# Nanobody mutations against a helical face of a restriction enzyme domain

The site posed a problem of mixed chemistry: nonpolar side chains lay exposed on helices among acidic and basic ones, so a binder had to cover greasy surface while accommodating the neighbouring charges. The target was a bacterial type I restriction enzyme endonuclease domain-containing protein, and the binder was a 122-residue nanobody.

Target sequence: MLRRDRRYRFALPPVFACNNVRYRQEQILKEKAFYDILVRVRDNHSFPYAEEKCITLAKEIAKLVNDKAQYADWSTRDDIKSQLNMDLTVLLYRNGYPPEWDEEVFEKVMEQAENFKKNENE

Starting nanobody: QVQLQESGGGLVQAGGSLRLSCAASGNTSSIIWTGWYRQAPGKEREFVAGIFSSGSTEYADSVKGRFTISRDNAKNTVYLQMNSLKPEDTAVYYCAVITRLRGSRRLAEEYWGQGTQVTVSS

Computed backbone of the complex, before any changes:
Amino acid sequence: MLRRDRRYRFALPPVFACNNVRYRQEQILKEKAFYDILVRVRDNHSFPYAEEKCITLAKEIAKLVNDKAQYADWSTRDDIKSQLNMDLTVLLYRNGYPPEWDEEVFEKVMEQAENFKKNENE
Amino acid sequence: QVQLQESGGGLVQAGGSLRLSCAASGNTSSIIWTGWYRQAPGKEREFVAGIFSSGSTEYADSVKGRFTISRDNAKNTVYLQMNSLKPEDTAVYYCAVITRLRGSRRLAEEYWGQGTQVTVSS
Repeated sequence: MLRRDRRYRFALPPVFACNNVRYRQEQILKEKAFYDILVRVRDNHSFPYAEEKCITLAKEIAKLVNDKAQYADWSTRDDIKSQLNMDLTVLLYRNGYPPEWDEEVFEKVMEQAENFKKNENE
Repeated sequence: QVQLQESGGGLVQAGGSLRLSCAASGNTSSIIWTGWYRQAPGKEREFVAGIFSSGSTEYADSVKGRFTISRDNAKNTVYLQMNSLKPEDTAVYYCAVITRLRGSRRLAEEYWGQGTQVTVSS
């Protein structure tokens, strides 16, 4: 593609473009919220953990939460919350996040995920 | 304490299939994640596929669509179905688990199998 020529481009309908942008924006906001949790816990407890790893781990956490939050009553079910806790422990461990703080991270992740759920139901 | 016994490796022609098994024994209720890694001669060990105790799965990009990880809880066995094998898949395949002891200050631990050779001839 040596030159762009707008006469040959198909523009996506505004509805599809808006839906795609909105979906990406919602994912970015979720990832940013989990990123902020990881950074805040790191800074509050004064341990080294690279910013780039926080970004990668936050994306994995957002994916994990999305997979578990597909059920309407997920936040009140102890079995789903237990599954999320175990899966989050795995993600933190495999990414070298200090395990001493995995319960604090879990509590904040759950609180944030409930906030996302409430906003979706409006 | 968890012991892992791998099986199912061998020699196969390109385009063929193999199914690896990882049978776990010992304190298997503490397992929160099982995964497969591989190491080709002269290369670093790389992630292949993983399965969380919740049933969620993850795959390396190089194997997506060709490999499937699954679990039989009754047999405490995790499988890696490898289809459409390529010479590049030749490696020693390792099973690994992450465990977490309940009611203990002990952190998450990892256990590894001895590895099984997979050789894909062109």

All structures and binding changes were computed predictions, unconfirmed by measurement. A script chose the mutations, applying each set to the running best. Numbering ran sequentially along each chain and followed no antibody scheme.

## Round 1: S56H

S56H left predicted binding about as it was and was not kept. In the CDR2 loop, Ser56 had hydrogen-bonded to target Lys68, whereas histidine found no steady partner. A new contact between framework Phe47 and target Arg94 may have compensated.

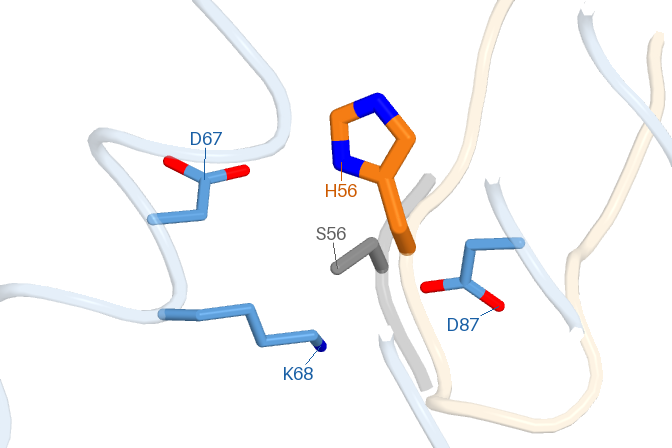
S56H beside target Asp67, Lys68 and Asp87, with the old side chain gray, the new one orange and target residues blue. Each close-up shows one of several predicted models, with close polar atoms joined by dashes; a bond that most other predictions lack is treated as absent in the text.

## Round 2: F52W

For modelled binding, F52W was strongly detrimental, and it was discarded. Phe52 in CDR2 had rested against target Asp87, Val90 and Leu91. The variant could not be placed reliably, perhaps because the larger indole did not fit there.

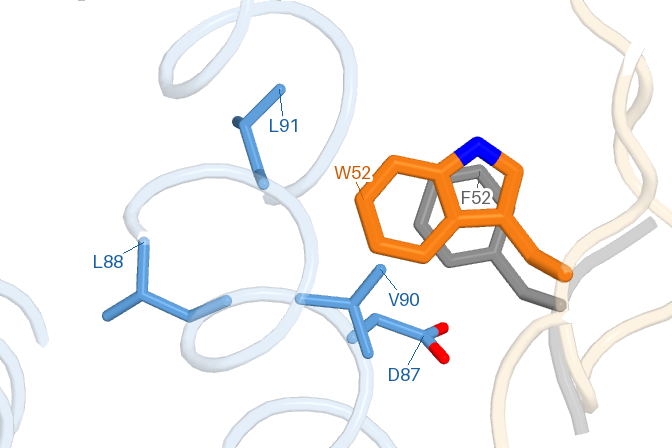
F52W beside target Asp87, Leu88, Val90 and Leu91.

## Round 3: F52Y/S56Y/A108T

F52Y/S56Y/A108T appeared beneficial to predicted binding and became the running best. Tyr56 traded serine's hydrogen bond for packing against target Leu64 and Asp67. Tyr52 retained target Asp87 and Val90 but lost Leu91, while Thr108 in CDR3 met target Tyr93 as alanine had. The added coverage at position 56 plausibly helped, although this round did not isolate it.

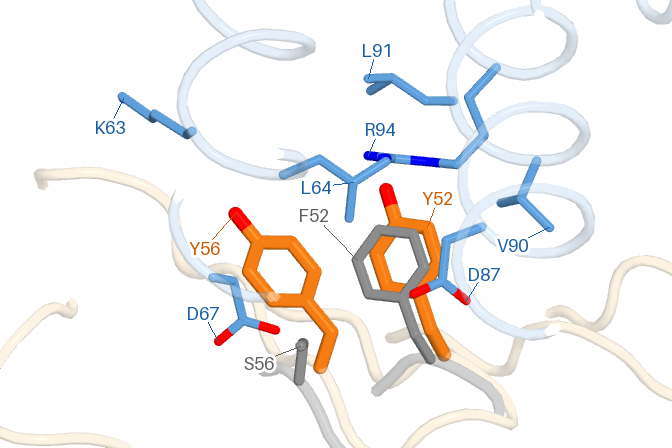
F52Y/S56Y among target Leu64, Asp67, Asp87 and Val90.

## Round 4: E58I/R106L/E110L

Computed affinity following E58I/R106L/E110L turned out far lower, and the set was dropped. Binder Glu58 had formed a salt bridge with target Arg94, Arg106 had touched target Glu100, and Glu110 had hydrogen-bonded to target Tyr93. No dependable complex emerged, possibly because aliphatic side chains could not replace the polar bonds.

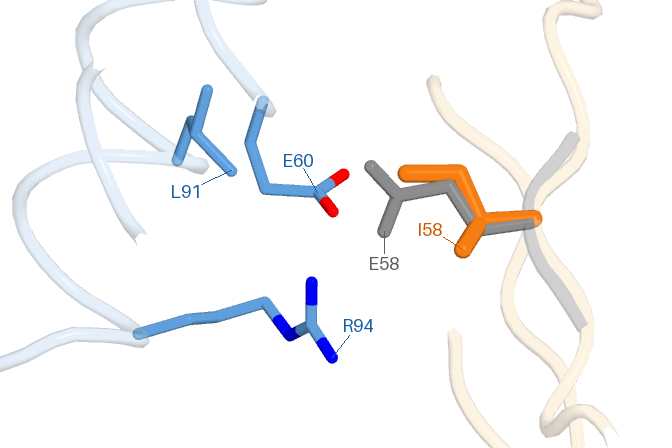
E58I overlaid on the earlier pose, near target Glu60, Leu91 and Arg94.

## Round 5: Y52H/R100H/E110Y

Y52H/R100H/E110Y greatly weakened predicted binding and was rejected. It replaced the ring lying on target Asp87 and Val90, the arginine paired with target Asp102, and the glutamate bonded to target Tyr93. Without a trustworthy structure, the cause remained unresolved.

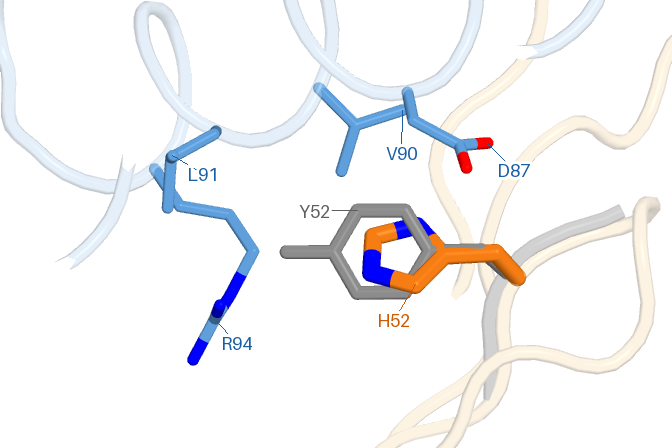
Y52H overlaid on the earlier pose, near target Asp87, Val90, Leu91 and Arg94.

## Round 6: L107P

For predicted binding, L107P was beneficial, and it joined the running best. Leu107 in CDR3 had by then no stable contact, but proline lay against target Thr89, Val90 and Tyr93. Its ring restricts the backbone and may have settled the loop onto this helix. Binder Arg100 exchanged its salt bridge for packing on target Met86, and binder Ser54 gained a hydrogen bond to target Lys68.

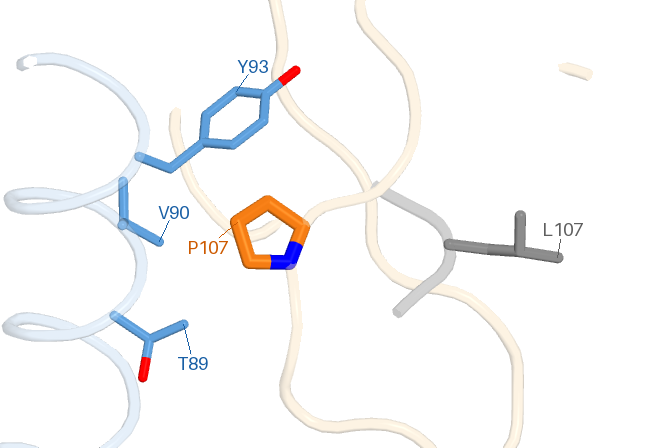
L107P near target Thr89, Val90 and Tyr93, with the old binder overlaid on the new pose.

## Round 7: I32P/S53M/Y56T

I32P/S53M/Y56T appeared detrimental to modelled binding and was set aside. Pro32 in CDR1 preserved contact with target Met86 and Val90, and Met53 pressed on that methionine, which serine had only grazed. Thr56 hydrogen-bonded to target Asp67 and Lys68 but gave up tyrosine's packing on Lys63 and Leu64, a loss that may have outweighed the gains.

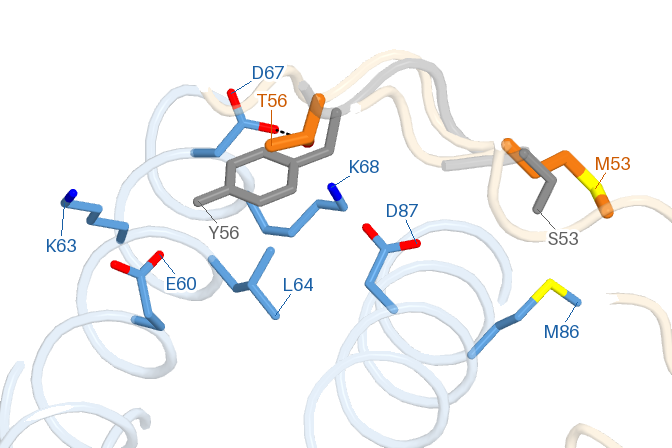
S53M/Y56T near target Lys63, Leu64, Asp67, Lys68 and Met86.

## Round 8: P107Q

Predicted affinity following P107Q turned out lower, so proline stayed. Glutamine held none of the contacts with target Thr89, Val90 and Tyr93, suggesting that a flexible polar side chain suited this patch less than a compact ring.

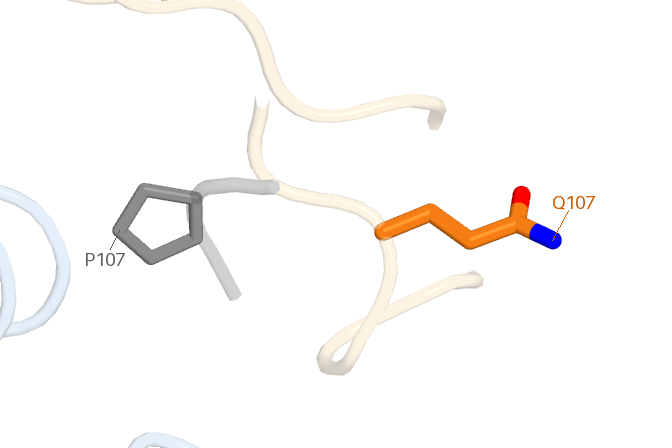
P107Q with the old binder overlaid on the new pose and no target residue within drawing range.

## Round 9: S54N/R105P/P107Q

S54N/R105P/P107Q sharply weakened computed binding and was discarded. Ser54 had hydrogen-bonded to target Lys68 and Asp87, while Arg105 had only brushed the target. No reliable complex formed. Since P107Q alone had cost less, disturbed serine bonds or a distorted CDR3 probably added to the damage.

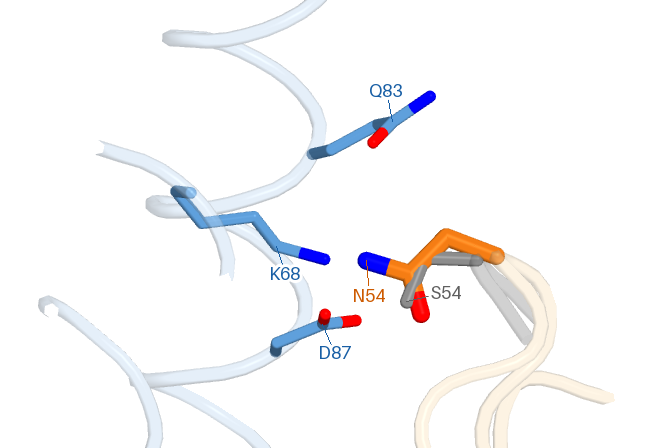
S54N overlaid on the earlier pose, near target Lys68, Gln83 and Asp87.

## Round 10: Y56W

For expected binding, Y56W was detrimental, and tyrosine stayed. Tyr56 had spanned target Lys63, Leu64 and Asp67, whereas tryptophan engaged only Leu64. The bigger ring apparently matched this surface less well.

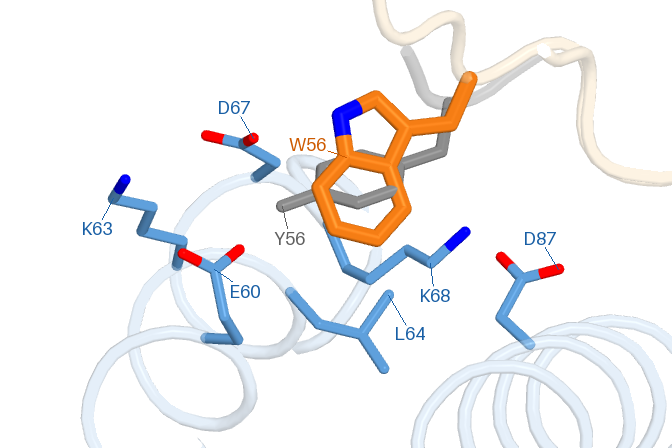
Y56W beside target Lys63, Leu64 and Asp67.

## Round 11: Y56Q

Y56Q appeared highly detrimental to predicted binding and was rejected. Gln56 hydrogen-bonded to target Asp67 but lost the ring's packing, and binder Ser54 lost its bond to target Lys68. A surface hydrogen bond competes with water and was probably a poor exchange for covering target Leu64.

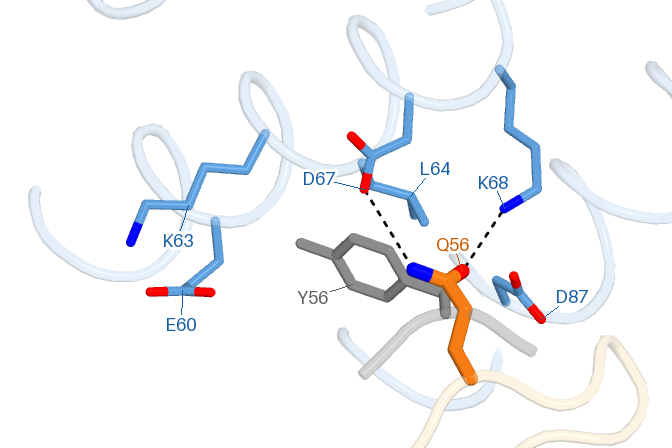
Y56Q beside target Lys63, Leu64, Asp67 and Lys68.

## Round 12: S53Q/Y56I/R105K

Modelled affinity following S53Q/Y56I/R105K turned out lower, and the running best stood. Gln53 reached target Met86, but Ile56 merely skimmed the area around target Leu64, and Lys105 had no lasting partner. Hydrophobicity alone seemed insufficient at position 56, though the accompanying mutations clouded that reading.

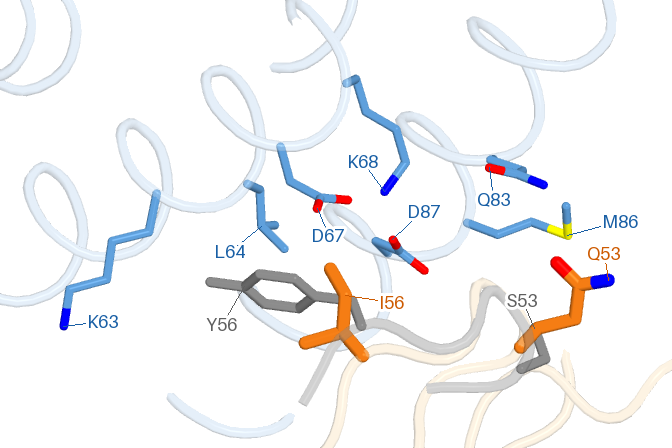
S53Q/Y56I near target Leu64, Asp67, Gln83 and Met86.

## Round 13: Y52S

Y52S left computed binding roughly unchanged and was not adopted. Ser52 replaced ring packing on target Asp87 and Val90 with a hydrogen bond to Asp87. The trade seemed even, implying that this position did not require an aromatic ring.

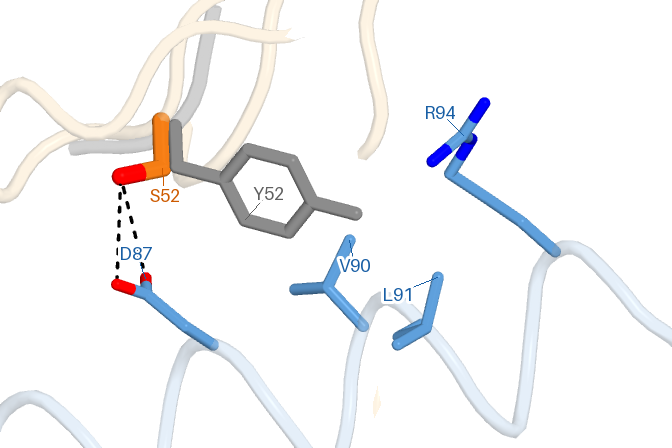
Y52S beside target Asp87, Val90, Leu91 and Arg94.

## Round 14: R105H/P107I/E110W

For predicted binding, R105H/P107I/E110W was detrimental, and it was dropped. His105 made no steady contact, and Ile107 kept target Thr89 and Tyr93 but missed Val90. Trp110 lay against target Tyr93 and Arg94 without glutamate's hydrogen bond. Either loss could have contributed.

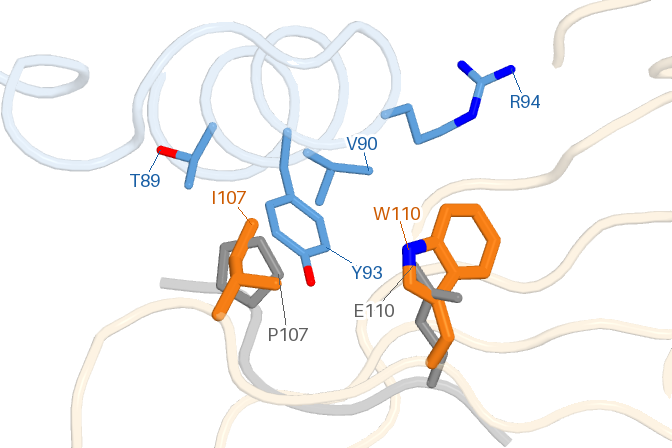
P107I/E110W near target Thr89, Val90, Tyr93 and Arg94.

## Round 15: S54Q/Y56F/R106F

S54Q/Y56F/R106F appeared severely detrimental to modelled binding and was discarded. Gln54 bonded to target Lys68 and Asp87 through its backbone, and Phe56 still covered target Lys63 and Leu64. Phe106 lost arginine's salt bridge to target Asp102 and its bond to the target Pro99 backbone. Many contacts remained or formed, so they did not fully explain the size of the decline.

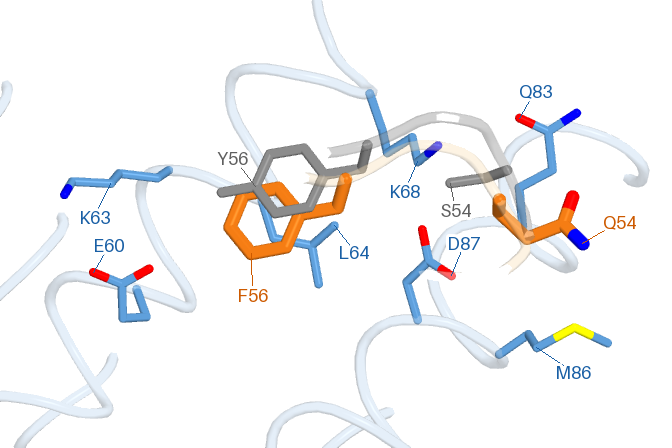
S54Q/Y56F near target Lys63, Leu64, Lys68, Gln83 and Asp87.

## Round 16: W33L/R106K/P107S

Predicted affinity following W33L/R106K/P107S turned out much lower, and the set was rejected. Trp33 in CDR1 had lain on target Val90 and Arg94, along the helix that binder Pro107 also gripped. Removing both rings may have undone that hold, but no credible structure was available to check.

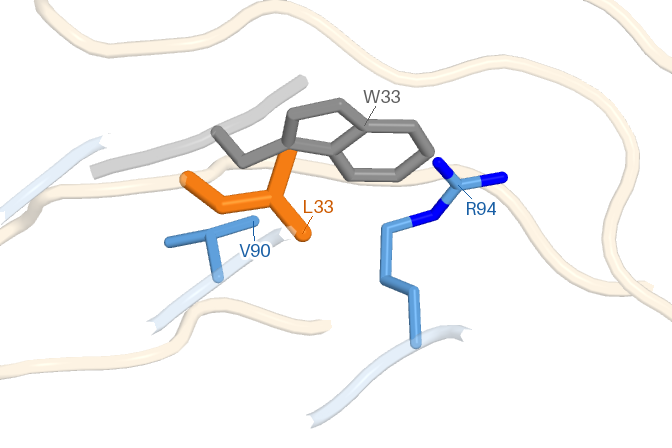
W33L overlaid on the earlier pose, near target Val90 and Arg94.

## Round 17: Y52F/Y56A/R106H

Y52F/Y56A/R106H greatly weakened expected binding and was not kept. Phe52 preserved the packing on target Asp87 and Val90, but Ala56 and His106 had no stable partners, and the binder shifted. The lost contacts at those two positions were the likelier cause.

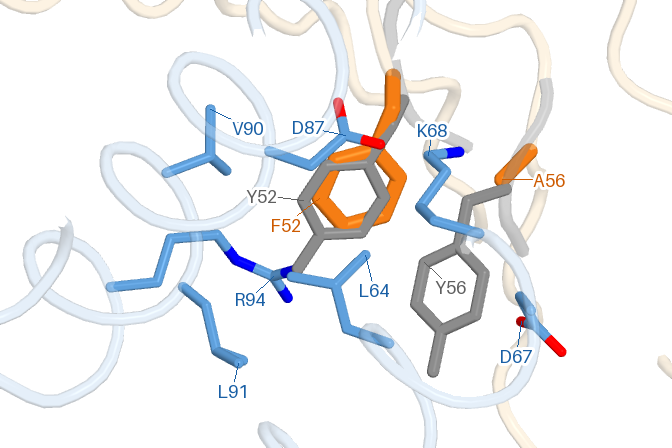
Y52F/Y56A near target Leu64, Asp67, Asp87 and Val90.

## Round 18: R106Q

For computed binding, R106Q was about neutral, so arginine stayed. Gln106 kept the hydrogen bond to the backbone of target Pro99. Binder Arg105 took over the salt bridge with target Asp102, which may have offset the lost charge.

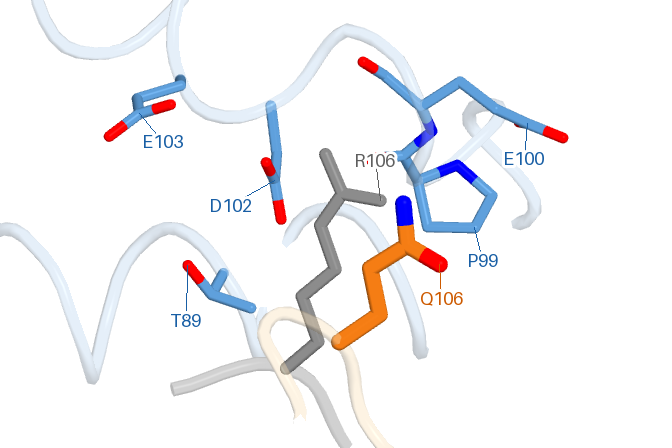
R106Q near target Pro99, Glu100, Asp102 and Glu103.

## What the predictions favored

The overall best design came from round 6 and carried F52Y/S56Y/L107P/A108T. Its predicted binding was far better than the starting nanobody's, with moderate confidence in the modelled interface.

Final nanobody: QVQLQESGGGLVQAGGSLRLSCAASGNTSSIIWTGWYRQAPGKEREFVAGIYSSGYTEYADSVKGRFTISRDNAKNTVYLQMNSLKPEDTAVYYCAVITRLRGSRRPTEEYWGQGTQVTVSS

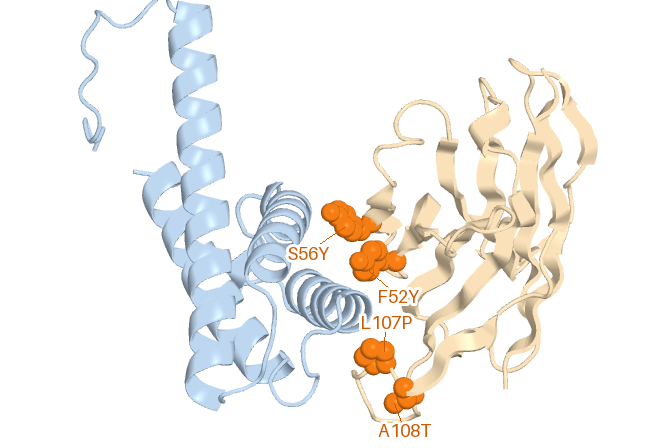
The final complex, with the target pale blue, the binder pale orange and side chains differing from the start as orange spheres.

The predictions favored rings fitted to two helical patches: binder Tyr56 across target Lys63, Leu64 and Asp67, and binder Pro107 against target Thr89, Val90 and Tyr93. Single mutations supported both choices. Nonpolar binder Ile32, Trp33 and Ile98 extended the coverage from target Met86 to Arg94.

Around this packing, the favored binder kept polar partners: Ser54 for target Lys68 and Asp87, Glu58 for target Arg94, Glu110 for target Tyr93, and a CDR3 arginine for target Asp102. Their individual importance was less certain, because binder positions 54, 58 and 110 changed only in combinations. Serine at binder position 52 and glutamine at 106 were tolerated.

The predictions disfavored tryptophan at binder position 52 or 56, glutamine in place of the rings at 56 or 107, and removing several polar partners at once.